Biochemist: The target is thioredoxin: MSEQIKHISDASFEQDVVKSDKPVLLDFWAEWCGPCKMIAPILDEVAKDYGDKLQIAKINVDENQATPAKFGVRGIPTLILFKNGAVAAQKVGALSKSQLTAFLDSHL

The starting nanobody is: QVQLVESGGGLVQAGGSLRLSCAASGSTLSDYDMGWYRQAPGKQRELVAAILSSGSTHYADSVKGRFTLSRDNAKNTVYLQMNSLKPEDTAVYYCNVRLDKKYWGQGTQVTVSS

Computed backbone of the complex, before any changes:
């Protein structure tokens, strides 16, 4: 289902994000990150709300170091929206659902 | 590049306290997730404490309740307050960004005598 959140890696980034047929919202996270845990249920809700319009993906920065470095990710959580394999927008820090929806609606 | 300088180490008796400082130039530290690391002789460097750009903190189990990490944005500095120090805390202490670590500084030596 398109509402399912993908867990990606440095190795799968090309296939899962660059070659994606639809926009990808990529969440950079780690197990010890409290604010990352706060937005996790929000991401689940947004995945359902946006359906086929959006793919949500997650990459663990402790296990995957190349992708965060490539995109200059300095802190987590960071959300980067990719369209046609390129960065369209990004946000650093935890967001409320309404903030995330506004962010997505302005860039989708 | 973020240039980071550690300071505040020294010799202290067990049970004592030290405050380490991590000062940055060329970049705003509040934009980065930061960590304090330590390396004892013959051991690998280990994460001691982390502070997210959001202000949230995380501590290794071995230092929980004894060490406190804080940030002073006006001074562009991160601090590690170390209380109730033990001989096993003896190490060189380093600060660095949590992501995309390119350089390590000289560190600051902490020696805890019994």
């Amino acid at each position: 289902m398109s509402e399912q959140i993908k867990h990606i890696s440095d190795a799968s980034f090309e296939q899962d994000v660059v070659k994606s047929d639809k926009p990808v919202l990529l969440d950079f996270w780690a197990e010890w990150c409290g604010p990352c845990k706060m937005i996790a249920p929000i991401l689940d809700e947004v995945a359902k709300d946006y359906g086929d319009k959006l793919q949500i993906a997650k990459i663990n920065v402790d296990e995957n170091q190349a992708t965060p470095a490539k995109f200059g990710v300095r802190g987590i959580p960071t959300l980067i929206l990719f369209k046609n394999g390129a960065v369209a927008a990004q946000k650093v820090g935890a967001l409320s659902k309404s903030q995330l929806t506004a962010f997505l609606d302005s860039h989708l | 590049q973020v240039q980071l300088v550690e300071s505040g180490g020294g010799l202290v008796q067990a049970g004592g306290s030290l405050r380490l400082s991590c000062a940055a130039s060329g970049s705003t530290l509040s934009d980065y997730d930061m960590g304090w690391y330590r390396q004892a002789p013959g051991k690998q460097r280990e994460l001691v404490a982390a502070i997210l750009s959001s202000g949230s903190t995380h501590y290794a189990d071995s230092v929980k309740g004894r060490f406190t990490l804080s940030r002073d944005n006006a001074k562009n500095t991160v601090y590690l307050q170390m209380n109730s120090l033990k001989p096993e805390d003896t190490a060189v202490y380093y600060c660095n960004v949590r992501l995309d670590k390119k350089y390590w500084g000289q560190g600051t030596q902490v020696t805890v005598s019994s």

Structural biologist: Every structure and binding outcome here is a computer prediction, not a measurement.

Biochemist: Numbering sequentially along each chain, does binding survive L to Q at position 52, R to V at 98 and K to G at 101?

Structural biologist: No, predicted binding weakens. The binder's L52 lies against the target's W32 and P35, and its R98 meets W32 and forms a salt bridge with D62. Binder K101 has no steady partner. The variant has no reliable placement, so the cause is unclear.

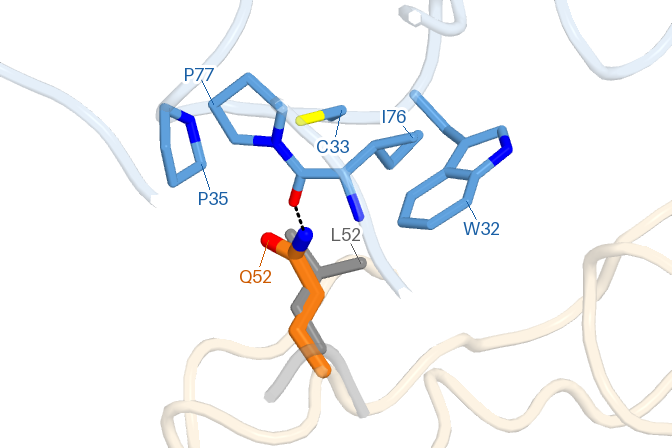
L to Q at position 52 near target W32, P35 and I76, with the old side chain gray, the new orange and target residues blue. Only one of the repeated predictions is pictured each time, with dashes for its possible hydrogen bonds; the text follows the consensus of the predictions, so the two can differ.

Biochemist: Does H to Y at position 58, with R to V at 98 and K to D at 102, outperform the working design?

Structural biologist: No, it is predicted to underperform badly, with no dependable binding geometry. Binder H58 and R98 both touch the target's W32, while K102 makes no lasting contact. Valine cannot keep arginine's salt bridge, which may contribute.

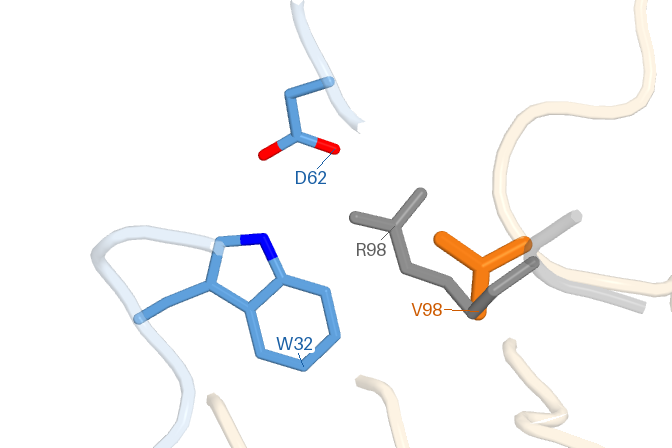
R to V at position 98, overlaid on the earlier pose near target W32 and D62.

Biochemist: What is the expected effect of D to E at position 31, Y to V at 32 and L to D at 99?

Structural biologist: Much weaker predicted binding, and no settled pose. Binder D31 and Y32 hold the target's R74, while L99 nestles against target V61, V73, R74 and G75. Several contacts are disturbed together, so no single mutation takes the blame.

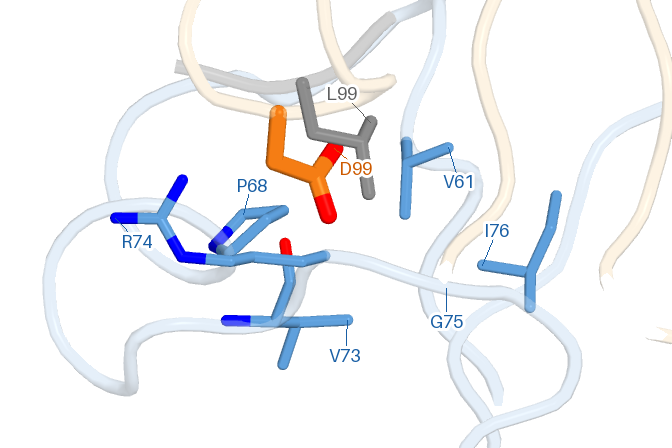
L to D at position 99 near target V61, V73 and R74.

Biochemist: Does Y to E at position 32 improve or worsen binding?

Structural biologist: It worsens predicted binding sharply, leaving the placement uncertain. The binder's tyrosine both hydrogen-bonds to the target's R74 and lies against it. Glutamate offers a complementary charge, but apparently that cannot replace the ring.

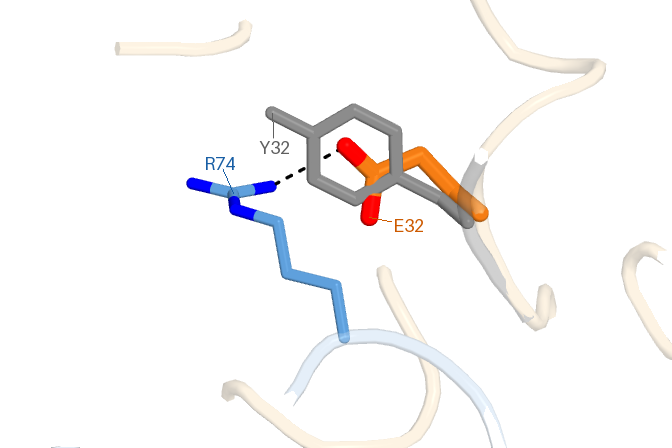
Y to E at position 32 beside target R74.

Biochemist: Does binding survive L to Y at position 52?

Structural biologist: No, it is predicted to fall steeply, and no convincing complex emerges. Leucine fits against the target's W32 and P35, where a rigid aromatic ring may be too bulky.

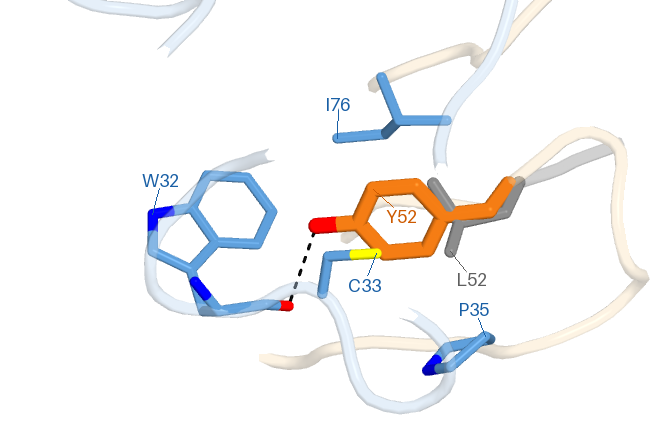
L to Y at position 52 near target W32 and P35.

Biochemist: Does D to A at position 31, with H to Y at 58 and R to W at 98, beat the working design?

Structural biologist: No, it falls far behind in the predictions, without a trustworthy pose. The mutations remove the charges that pair with the target's R74 and D62, and enlarge side chains beside its W32. Either could matter.

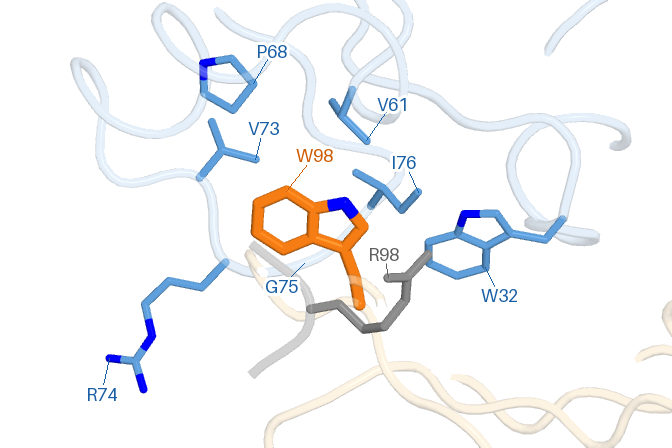
R to W at position 98 near target W32 and V61.

Biochemist: What should we expect from L to S at position 52, S to T at 56 and L to Q at 99?

Structural biologist: Greatly diminished binding is expected, with no clear docking. Binder L52 and S56 touch the target's P35, and L99 covers its V61 and V73. Making both leucines polar plausibly sacrifices hydrophobic contact.

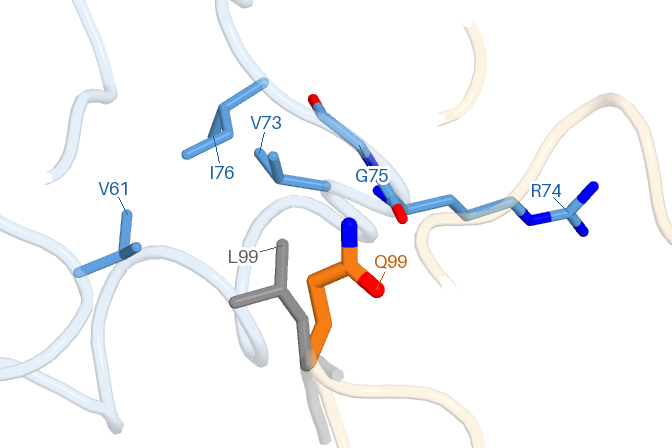
L to Q at position 99, overlaid on the earlier pose near target V61 and V73.

Biochemist: Do D to E at position 31, L to Q at 52 and S to I at 53 help or hurt?

Structural biologist: They improve predicted binding greatly, and this becomes the working design. Binder E31 keeps the salt bridge to the target's R74. Binder Q52 still meets target W32 and P35, and its amide adds a hydrogen bond to the I76 backbone. Binder I53 rests on target G75, which serine only grazed. Both gains look useful, but the credit is shared: glutamine at 52 also appears in the weaker first step.

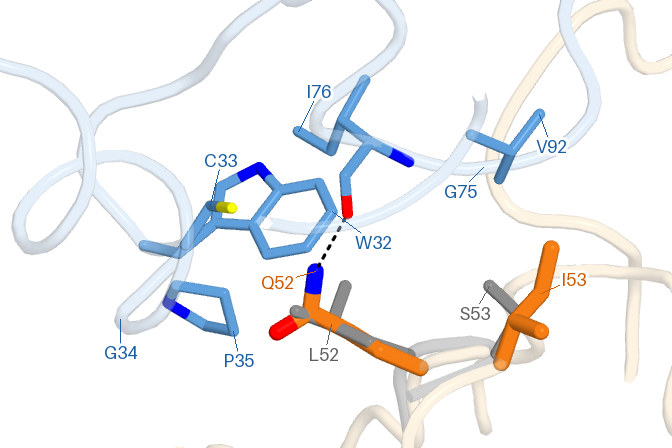
L to Q at position 52 and S to I at 53 near target W32, P35, G75 and I76.

Biochemist: Does binding survive Y to F at position 32, D to R at 33 and L to I at 99?

Structural biologist: No, it weakens severely in the model, which cannot place the variant reliably. Phenylalanine lacks a hydroxyl to offer the target's R74, and isoleucine reshapes the contact with its V61 and V73. Binder D33 hydrogen-bonds to the backbone of target R74 and I76, and an arginine there may crowd that stretch or repel R74.

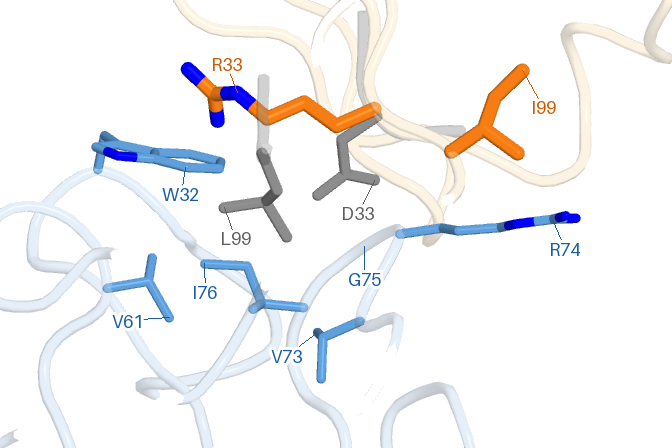
D to R at position 33 and L to I at 99, overlaid on the earlier pose near target R74, G75 and I76.

Biochemist: Does S to W at position 56, with L to D at 99 and D to V at 100, outperform the working design?

Structural biologist: No, they are predicted to perform alike, so nothing is kept. Binder W56 reaches the target's M38 as well as P35. Binder D99 trades leucine's broad contact for a salt bridge with target R74, and V100 lets go of target A69. The target's W32 loses binder R98 but gains L47 and A50. Gains and losses may cancel.

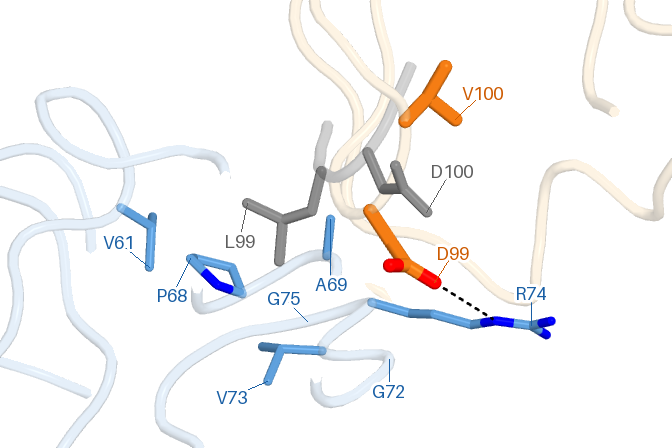
L to D at position 99 and D to V at 100 near target A69, V73 and R74.

Biochemist: What is the expected effect of L to A at position 99 alone?

Structural biologist: A large drop in expected binding. Alanine merely brushes the target's A69 and V73, where leucine covered V61 and V73 through G75. Binder S56 and D100 also lose their contacts. Binder L47 and A50 reach target W32, and K101 pairs with target D62, but apparently without compensating. Unlike aspartate, alanine offers R74 no charge in exchange.

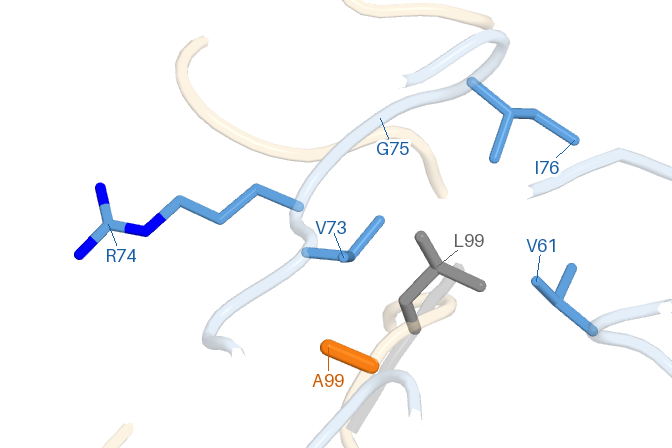
L to A at position 99 near target V61, V73 and G75.

Biochemist: Do Q to K at position 52, I to Q at 53 and H to F at 58 improve or worsen binding?

Structural biologist: They worsen it greatly in the prediction, and the pose becomes doubtful. Lysine may not reproduce glutamine's bond to the target's I76 backbone, and the nonpolar contact with its G75 and the ring beside its W32 change too.

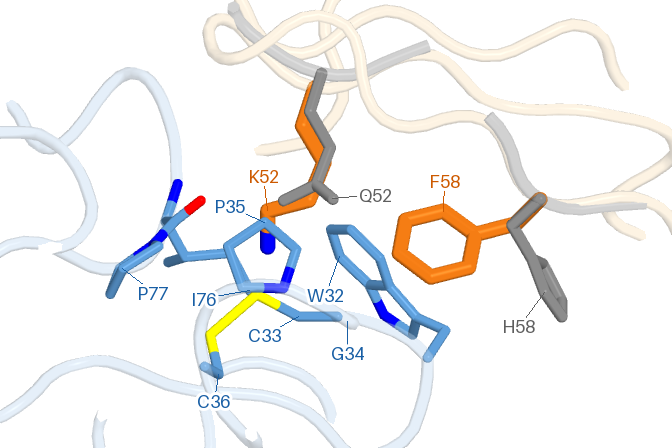
Q to K at position 52 and H to F at 58, overlaid on the earlier pose near target W32, P35 and I76.

Biochemist: Does binding survive I to S at position 53, R to K at 98 and L to Y at 99?

Structural biologist: No, predicted binding weakens. Binder K98 still touches the target's W32, and Y99 keeps leucine's partners while adding target I76. However, binder S53 loses target G75 and binder D100 leaves target A69. Those losses may explain it, though no mutation is isolated.

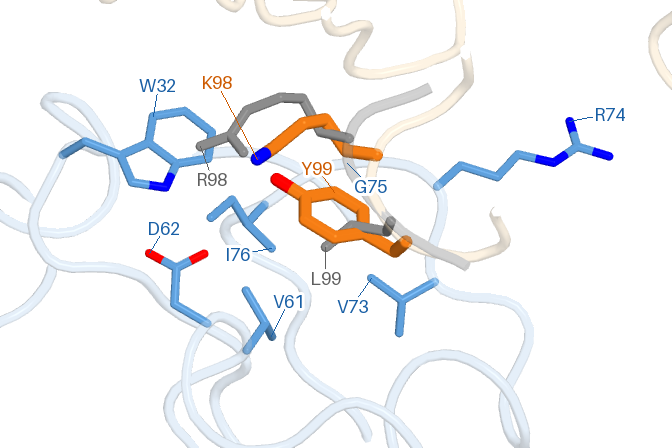
R to K at position 98 and L to Y at 99 near target W32, V61 and I76.

Biochemist: Does I to V at position 53, with S to T at 56 and D to P at 100, surpass the working design?

Structural biologist: No, it is predicted to do far worse, with no firm placement. The original side chains touch the target's G75, P35 and A69, respectively. Proline might distort the CDR3 loop next to binder L99, but that is conjecture.

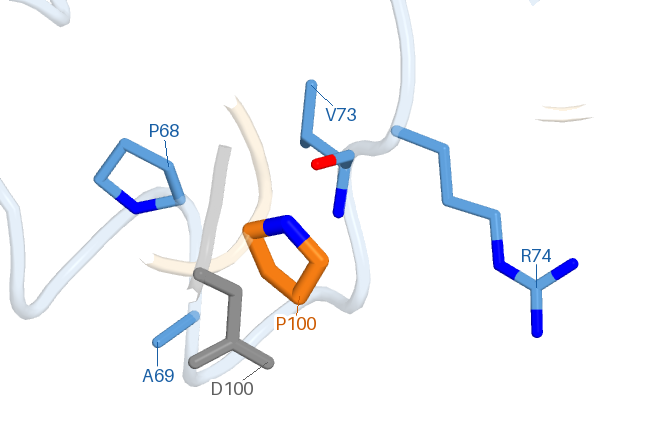
D to P at position 100 near target P68 and A69.

Biochemist: What is expected from Q to S at position 52, I to S at 53 and K to D at 102?

Structural biologist: Much poorer predicted binding, with the complex unresolved. Serines are probably too short to keep the contacts with the target's W32, P35, G75 and I76. Binder K102 has no regular partner, so its role is unclear.

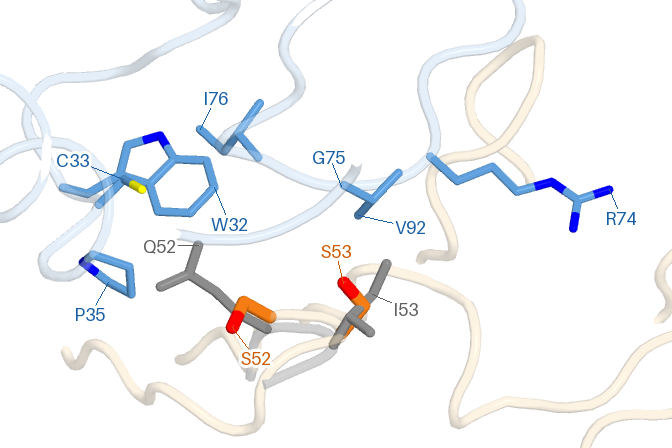
Q to S at position 52 and I to S at 53, overlaid on the earlier pose near target W32, G75 and I76.

Biochemist: Does D to S at position 100 improve or worsen binding?

Structural biologist: Neither; it looks neutral in the model and is not kept. Aspartate leans on the target's A69 while serine hardly reaches it, suggesting that this contact matters little.

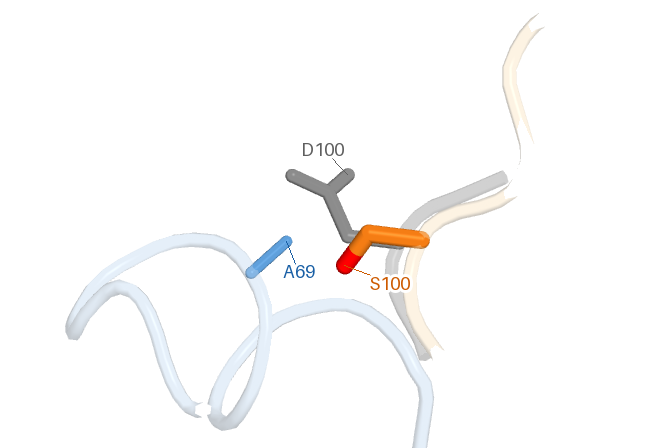
D to S at position 100 beside target A69.

Biochemist: Does binding survive H to Y at position 58 alone?

Structural biologist: Yes, predicted binding improves, and the mutation is kept. Like histidine, tyrosine lies against the target's W32. Binder L47 and A50 now join it there, while D100 leaves target A69. The larger ring probably helps enclose the tryptophan. The earlier, weaker variants with this tyrosine also replace binder R98 and carry other differences.

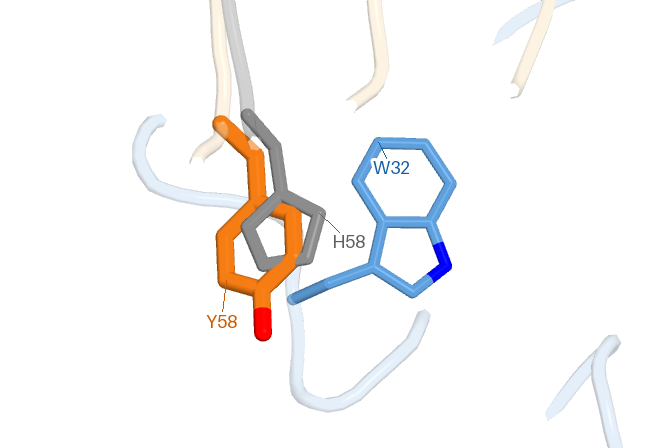
H to Y at position 58 beside target W32.

Biochemist: Which design is best overall?

Structural biologist: That one, predicted to bind far better than the start, with a confidently modelled interface. It carries E31, Q52, I53 and Y58: QVQLVESGGGLVQAGGSLRLSCAASGSTLSEYDMGWYRQAPGKQRELVAAIQISGSTYYADSVKGRFTLSRDNAKNTVYLQMNSLKPEDTAVYYCNVRLDKKYWGQGTQVTVSS

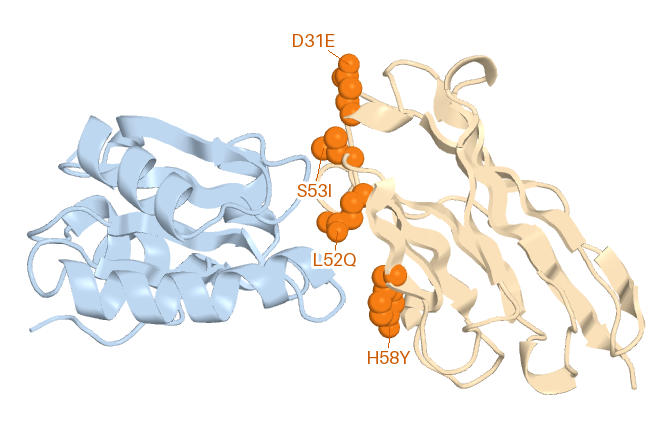
The final complex, with the target pale blue, the binder pale orange and the changed side chains as orange spheres.

Biochemist: What does this target want from a binder?

Structural biologist: The predictions favor enclosing the target's W32 with the binder's tyrosine at 58, glutamine at 52, L47 and A50. Along the target's R74 to I76, they favor an acid at binder position 31 for the salt bridge, tyrosine at 32, aspartate at 33 and glutamine at 52 for hydrogen bonds, and isoleucine at 53, which ends up against R74. Leucine at binder position 99 covers the hydrophobic patch around target V61 and V73, whereas position 100 tolerates serine.

They argue against glutamate at binder position 32, tyrosine at 52 and alanine at 99, each costly alone. Shortening 53 or replacing R98 also accompanies weaker predicted binding, though only alongside other mutations.